# Nanobody mutations against a Roseateles DUF721 protein

The target was a DUF721 domain-containing protein from Roseateles, possibly a single domain of it.

Target sequence: MTTRYLPPRPKPAAPEPMDFGQAVSRHGTLAQLGQRLQASQRHLAVISVALPAGMRQFVQAGTLDDQGWTVVAHNAAIATKLRHMQPVLLRLLQEQGLLLEGELRIRVRQS

Starting nanobody, numbered sequentially rather than by an antibody scheme: EVQLVESGGGVVQPGGSLRLSCVASRIISRLGTMAWYRQTPGNQRDWLATIFSDGFKRYADSVKGRFTVSRDNAKNTVYLQMNSLRPEDTALYYCRDLNTGYWGQGTLVTVSS

Predicted starting complex, target first:
Amino acid sequence: MTTRYLPPRPKPAAPEPMDFGQAVSRHGTLAQLGQRLQASQRHLAVISVALPAGMRQFVQAGTLDDQGWTVVAHNAAIATKLRHMQPVLLRLLQEQGLLLEGELRIRVRQS
Amino acid sequence: EVQLVESGGGVVQPGGSLRLSCVASRIISRLGTMAWYRQTPGNQRDWLATIFSDGFKRYADSVKGRFTVSRDNAKNTVYLQMNSLRPEDTALYYCRDLNTGYWGQGTLVTVSS
């Protein structure tokens, strides 16, 4: 079976007055944000194995971007503990194919 | 007391299949992120696969396409379906709860003719 080239379809001139078109566009953008948030949460789940049980509630998933992943500490004391553990946390992520070329950033929650 | 129990290991011929189970019992009220590892004598445990609480899956390159991880949250169980088994897959297989860090006791898989 041969693959045939299909010319690009012209896009609709304007959105239909129906809510479905607008909802689909907005849903697509929310879906992309949701996927990025879920991926950040997966990074947190991976490093949680190294966190003491009492510490986990003070650590949140932060930004995941092309340069790396941010983990957010509730306060400076937690951030200091995370920085001391950073090589172990990075190794856990890399073990699962996460953050292979990116950095692990540690930030204190803005209050 | 052990909170994770692996089962389903055994002896199988090359090219065969096995399905491993990891049942979380007692204190764990809800499965979190779960992972499978294996270990041969004299070596560290090698990561194989992870299944996250949202169902997303990750695999080591050595098992991609042959192994499939899955979960049944109603039964607090994670599975590892192993297909196209090779002699080098012979190992002690462990599951691990990444939220608590707890390991199961392991189940032995032997692939030999």
């Amino acid at each position: 079976m041969t693959t045939r080239y299909l010319p690009p379809r012209p896009k609709p001139a304007a959105p239909e007055p129906m809510d479905f078109g607008q909802a689909v566009s907005r849903h697509g953008t929310l879906a992309q944000l949701g996927q990025r948030l879920q991926a950040s949460q997966r990074h947190l789940a991976v490093i949680s194995v190294a966190l003491p049980a009492g510490m986990r509630q003070f650590v949140q998933a932060g930004t995941l971007d092309d340069q790396g992943w941010t983990v957010v500490a509730h306060n400076a004391a937690i951030a200091t503990k995370l920085r001391h553990m950073q090589p172990v946390l990075l190794r856990l992520l890399q073990e699962q194919g996460l953050l292979l070329e990116g950095e692990l950033r540690i930030r204190v929650r803005q209050s | 007391e052990v909170q994770l129990v692996e089962s389903g290991g055994g002896v199988v011929q090359p090219g065969g299949s096995l399905r491993l189970s990891c049942v979380a019992s007692r204190i764990i009220s809800r499965l979190g992120t779960m992972a499978w590892y294996r270990q041969t004598p004299g070596n560290q445990r090698d990561w194989l696969a992870t299944i996250f609480s949202d169902g997303f899956k990750r695999y080591a390159d050595s098992v991609k396409g042959r192994f499939t991880v899955s979960r049944d949250n109603a039964k607090n169980t994670v599975y590892l379906q192993m297909n196209s088994l090779r002699p080098e897959d012979t190992a002690l297989y462990y599951c691990r709860d990444l939220n608590t860090g707890y390991w199961g006791q392991g189940t032995l898989v032997t692939v030999s003719s």

All structures and binding effects described here came from computation, not experiment.

## p.Asp54Leu/p.Arg96Met

The binder's Asp54, in CDR2, formed a salt bridge with target Arg42, while its Arg96, in CDR3, grazed target Val49. Replacing both gave a large predicted loss against the starting design. No reliable pose emerged. Leucine cannot pair with a positive charge, a likely cost, though either mutation could have been responsible.

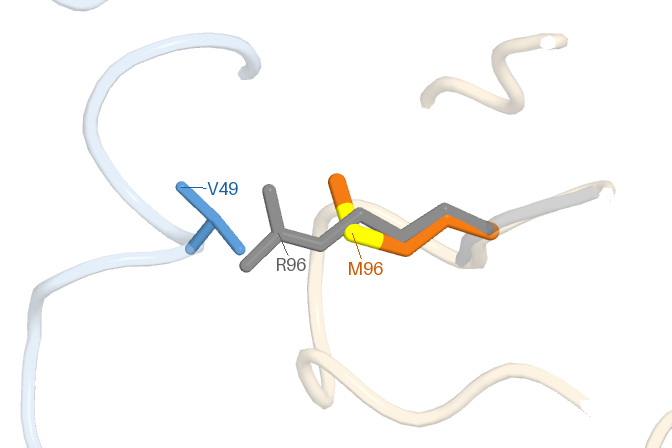
p.Arg96Met near target Val49, overlaid on the earlier pose, with the old side chain gray, the new one orange and target residues blue. These views use one predicted model apiece and draw its polar contacts as dashes; the text counts only contacts that most of the models share.

## p.Thr33Glu/p.Gly101Arg

The binder's Thr33 (CDR1) and Gly101 (CDR3) lightly touched target Ala45 and Val49, respectively. The predicted effect was strongly negative. The binder could not be placed with confidence, perhaps because long, charged side chains suited these nonpolar helix residues poorly.

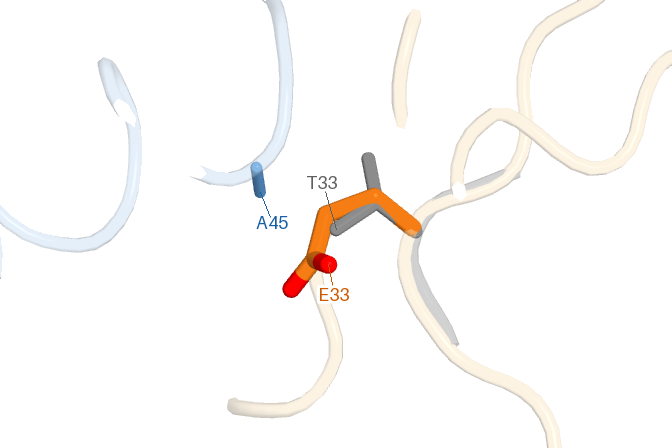
p.Thr33Glu near target Ala45, overlaid on the earlier pose.

## p.Arg58Asn

Arg58, in the binder's CDR2, hydrogen-bonded to the backbone of target Gln96 and Gly97. Asparagine brought a predicted gain, making this variant the current lead. Asn58 kept the bond to target Gln96, and the binder's framework Trp47 now packed against target Gly97, although binder Asn99 lost a backbone hydrogen bond to target Arg56. The shorter side chain may have let the framework settle closer to the end of the helix.

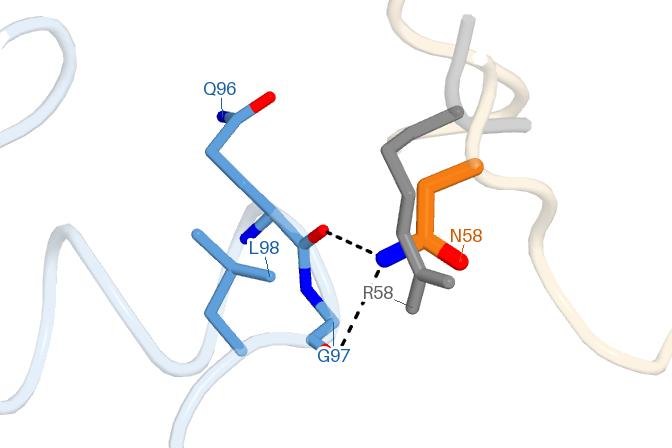
p.Arg58Asn beside target Gln96, Gly97 and Leu98.

## p.Thr50Ile/p.Phe52Val

In the binder's CDR2, Thr50 hydrogen-bonded to target Gln96, and Phe52 lay against target Arg42 and Val46. A large predicted loss followed, with no trustworthy pose. Isoleucine lacks the hydroxyl and valine lacks the ring's reach, so either could have undermined the interface.

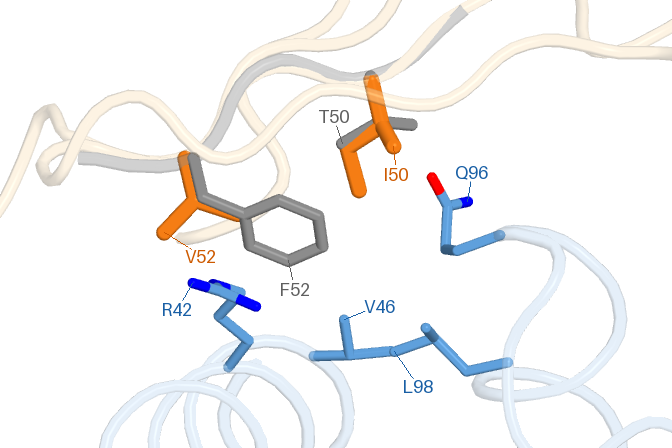
p.Thr50Ile/p.Phe52Val near target Arg42, Val46 and Gln96, overlaid on the earlier pose.

## p.Asp54Glu

This mutation lengthened the binder's salt-bridge partner for target Arg42 while keeping its charge. The predicted effect was sharply negative, and the pose became uncertain. Charge alone was apparently insufficient: an extra methylene may have misplaced the carboxylate or disturbed the CDR2 turn.

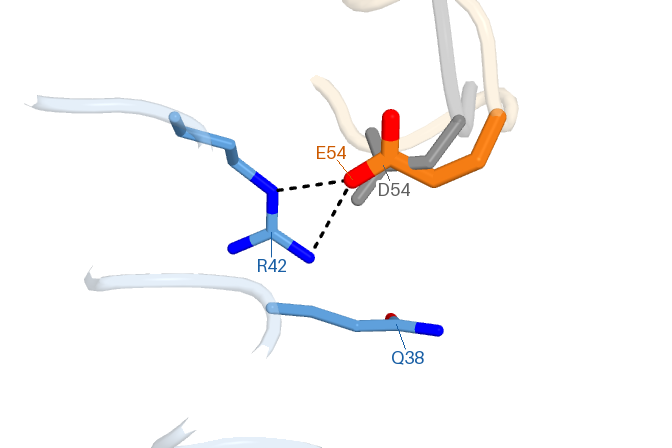
p.Asp54Glu beside target Gln38 and Arg42.

## p.Ser29Arg/p.Phe56Tyr/p.Asn58Arg

The binder's Ser29 (CDR1) had no lasting target contact, its Phe56 (CDR2) rested on target Arg42, and its Asn58 bonded to the target's Gln96 backbone. The combination produced a predicted loss.

Arg29 made no stable contact, and Tyr56 stayed on Arg42. Arg58 bonded to the backbone of target Gln96 and Gly97 and packed against target Gly97 and Leu98. Binder Asn99 regained its bond to target Arg56, but binder Trp47 left Gly97. Undoing the earlier gain at position 58 was a plausible cause, though it was not isolated.

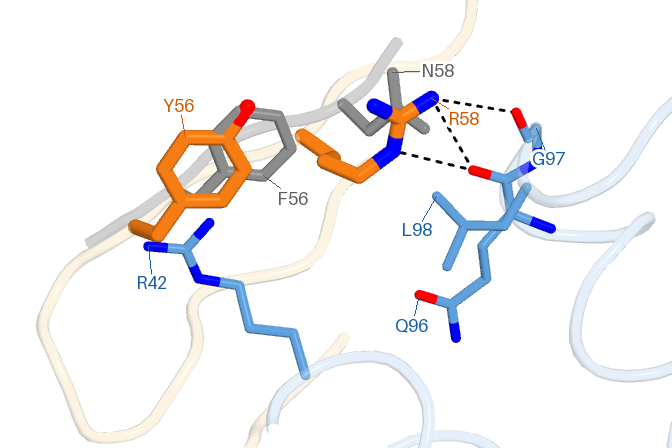
p.Phe56Tyr/p.Asn58Arg beside target Arg42, Gln96, Gly97 and Leu98.

## p.Ser53Pro/p.Phe56Tyr/p.Leu98Phe

The binder's Ser53 (CDR2) made no consistent contact, its Phe56 lay on target Arg42, and its Leu98 (CDR3) packed against target Gln96. The predicted effect was positive, and all three mutations entered the current lead.

Pro53 likewise had no stable contact, Tyr56 remained on Arg42, and binder Asn99 recovered its backbone bond to target Arg56. Phe98 reached target Val46 and Val49 as well as Gln96. Its ring may have filled the space between the helices better, but this variant alone could not assign credit.

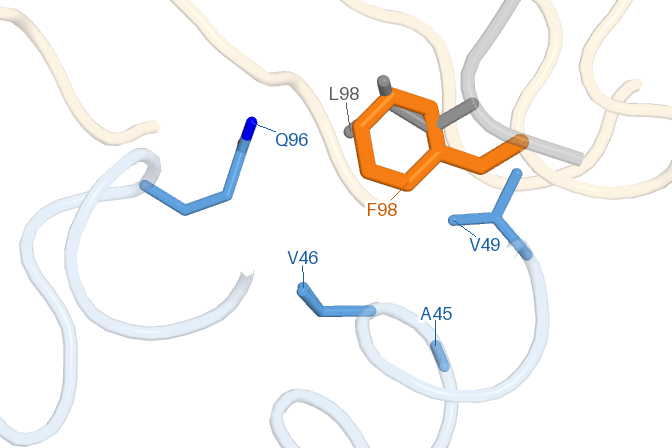
p.Leu98Phe among target Ala45, Val46, Val49 and Gln96.

## p.Phe98Leu

The binder's Phe98, spanning target Val46, Val49 and Gln96, was returned to leucine on its own. The result was a large predicted loss. Leu98 touched only Gln96, suggesting that the ring's coverage of the valines mattered greatly to the current lead.

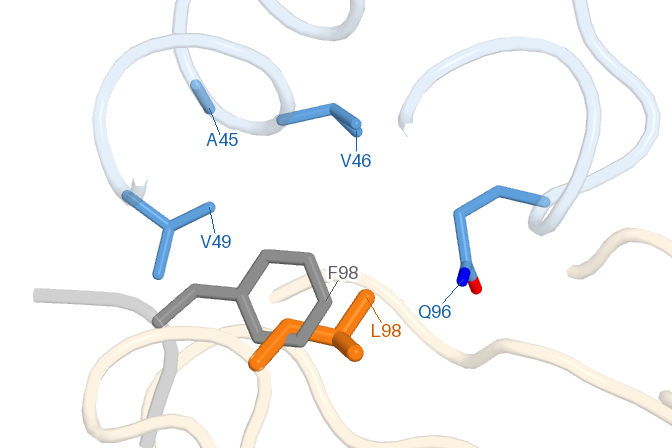
p.Phe98Leu among target Ala45, Val46, Val49 and Gln96.

## p.Asp54Asn/p.Gly101Ala

Binder Asp54 paired with target Arg42, and binder Gly101 brushed target Val49. These small substitutions had a strongly negative predicted effect and left no dependable pose. Asparagine keeps aspartate's shape without its charge, so a lost salt bridge was a likely cause, although alanine might also have strained CDR3.

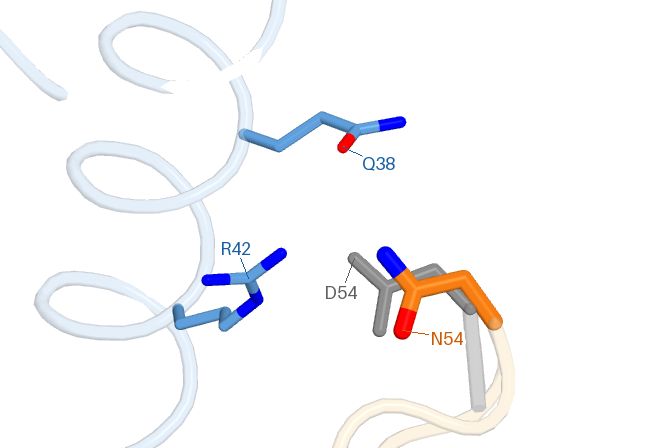
p.Asp54Asn near target Gln38 and Arg42, overlaid on the earlier pose.

## p.Asp54Thr

Threonine replaced the binder's aspartate opposite target Arg42, with no other change. The predicted loss was large, and no convincing pose remained. A neutral hydroxyl apparently could not stand in for the carboxylate. Together with the glutamate result, this suggested that both charge and length mattered.

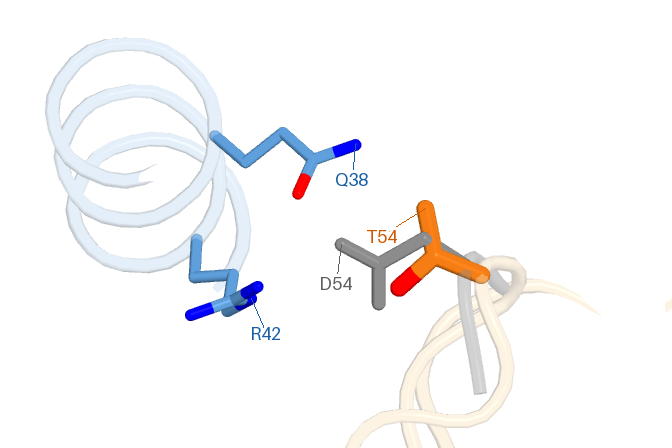
p.Asp54Thr near target Gln38 and Arg42, overlaid on the earlier pose.

## p.Phe98Pro

The binder's Phe98, resting on target Val46, Val49 and Gln96, became proline. The predicted effect was heavily negative, with no reliable placement of the binder. Proline probably could not reach across this patch, and its constrained backbone may have distorted CDR3.

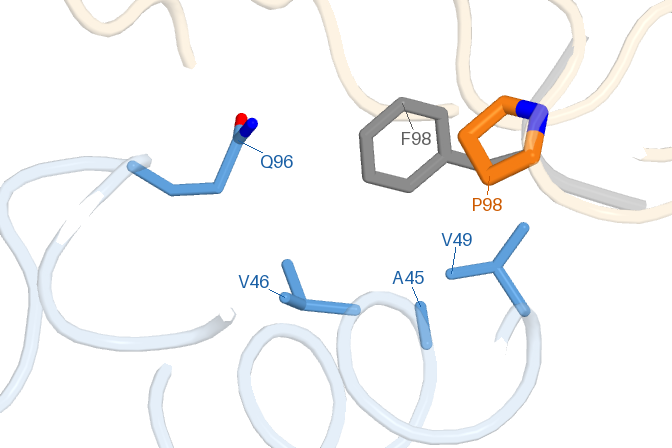
p.Phe98Pro near target Val46, Val49 and Gln96, overlaid on the earlier pose.

## p.Met34Val/p.Tyr59Phe

Neither Met34 (CDR1) nor Tyr59 (CDR2) of the binder touched the target consistently. Changing them yielded a predicted gain, and both mutations joined the current lead. The new residues made no lasting contacts either, so the interface did not explain the result. An effect on the nanobody's own packing was possible.

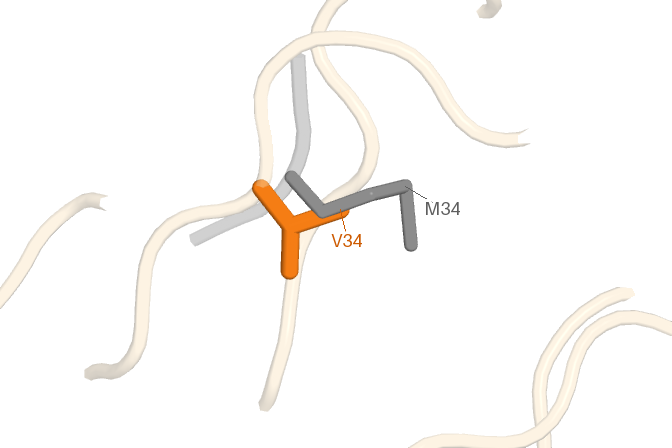
p.Met34Val, with no target residue close enough to be drawn.

## p.Thr33Trp/p.Thr50Tyr

The binder's Thr33 skimmed target Ala45, and its Thr50 hydrogen-bonded to target Gln96. Aromatic replacements led to a large predicted loss, and the pose could not be resolved. Either ring may have been too bulky for the space a threonine had occupied.

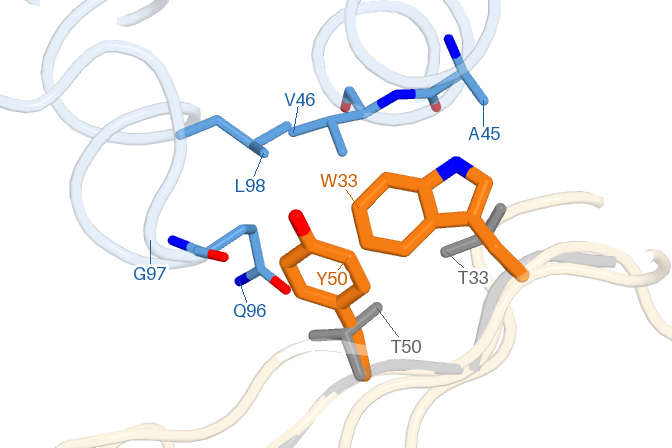
p.Thr33Trp/p.Thr50Tyr near target Ala45, Val46 and Gln96, overlaid on the earlier pose.

## p.Phe52Ile/p.Phe98Leu

Binder Phe52 covered target Arg42 and Val46, while binder Phe98 covered target Val46, Val49 and Gln96. Exchanging both rings for branched side chains was strongly negative in the prediction. No credible pose was found, perhaps because packing around Val46 was thinned too far. Leu98 had already been costly alone, so the share due to Ile52 stayed unknown.

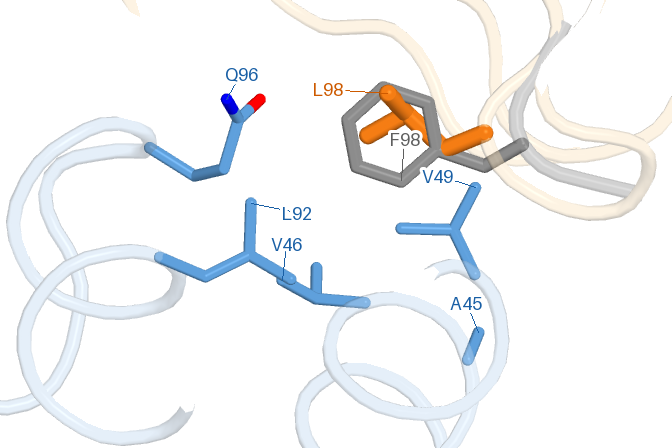
p.Phe98Leu near target Val46, Val49, Leu92 and Gln96, overlaid on the earlier pose.

## p.Thr50Val/p.Asn58Phe/p.Phe98Thr

The binder's Thr50 bonded to target Gln96, its Asn58 to the backbone of target Gln96 and Gly97, and its Phe98 packed on target Val46, Val49 and Gln96. The variant showed a predicted loss.

The binder adopted a different pose: Val50 grazed target Val88, Phe58 lay against target Met85 and Val88, and Thr98 rested on target Val49. With the side-chain hydrogen bonds and the CDR3 ring gone, a new nonpolar patch seemed to compensate only partly.

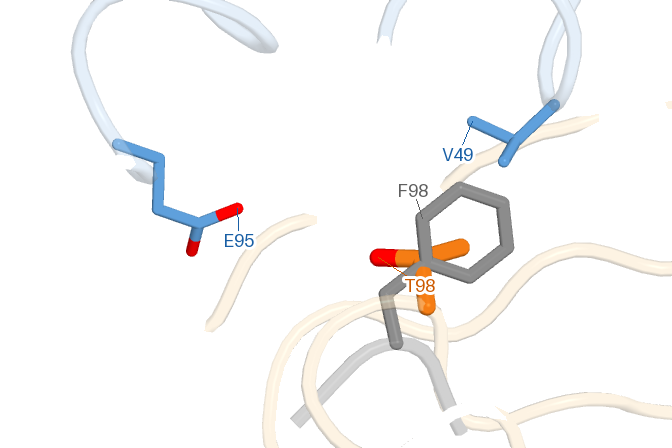
p.Phe98Thr near target Val49 and Glu95, with the old binder overlaid on the new pose.

## p.Tyr56Gly/p.Phe98Leu

The binder's Tyr56 leaned on target Arg42, and its Phe98 bridged target Val46, Val49 and Gln96. A large predicted loss resulted. Gly56 scarcely reached Arg42, and Leu98 packed only on Val46. Reduced packing at both sites was the likely reason, but the leucine alone might have accounted for it.

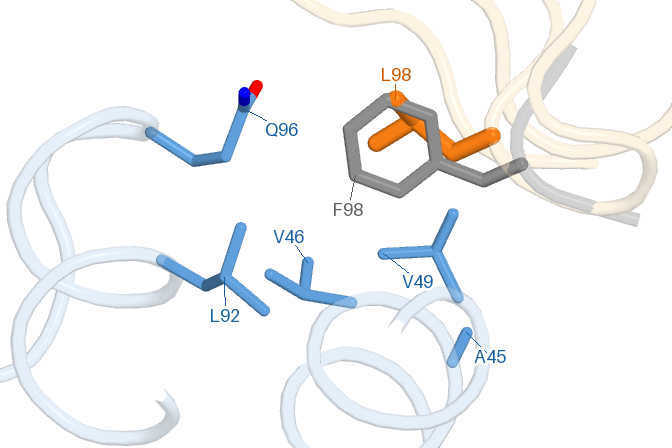
p.Phe98Leu among target Val46, Val49, Leu92 and Gln96.

## p.Arg96Ala

The binder's Arg96 made only glancing contact with target Val49. Shortening it had a strongly negative predicted effect. Ala96 had no stable target contact, and the pose shifted. So faint a contact hardly explained the loss, and the arginine may instead have supported the shape of CDR3.

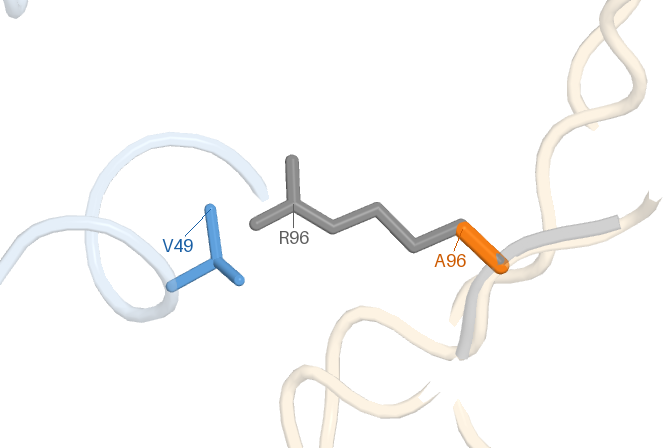
p.Arg96Ala near target Val49.

## The resulting design

The best design was the p.Met34Val/p.Tyr59Phe variant, which also carried p.Ser53Pro/p.Phe56Tyr/p.Arg58Asn/p.Leu98Phe. It represented a large predicted gain over the start, with moderate confidence in the modelled interface.

Final sequence: EVQLVESGGGVVQPGGSLRLSCVASRIISRLGTVAWYRQTPGNQRDWLATIFPDGYKNFADSVKGRFTVSRDNAKNTVYLQMNSLRPEDTALYYCRDFNTGYWGQGTLVTVSS

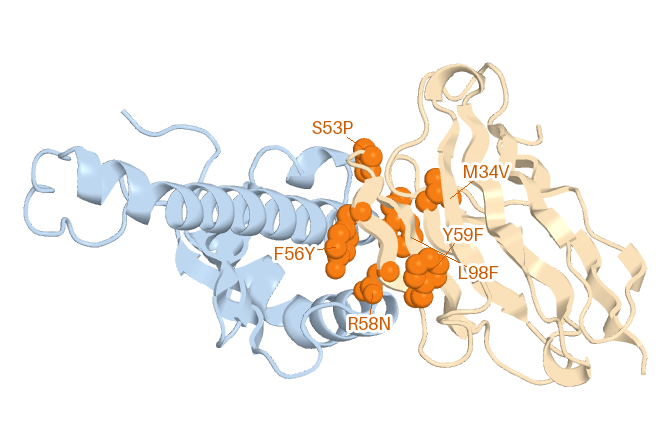
The whole final complex, with the target pale blue, the binder pale orange and side chains that differ from the start as orange spheres.

## What the predictions favored

At target Arg42, the predictions favored a short, negatively charged partner, binder Asp54, with aromatic packing from binder Phe52 and Tyr56. The nonpolar patch at target Val46 and Val49 was best served by phenylalanine at binder position 98, with Phe52 also covering Val46.

Target Gln96 was the polar anchor. It hydrogen-bonded to the binder's framework Tyr37 and Trp47 and to its small Thr50, while Trp47 also packed along target Glu95 to Gly97. For the backbone of target Gln96 and Gly97, compact asparagine was preferred to arginine at binder position 58.

The predictions argued against lengthening or neutralizing binder Asp54, shrinking binder Phe98, or trimming binder Arg96 despite its faint contact. Smaller side chains at binder positions 52 and 56, replacements for Thr50, and larger residues at 33 and 101 also appeared unfavorable, but were tried only alongside other mutations.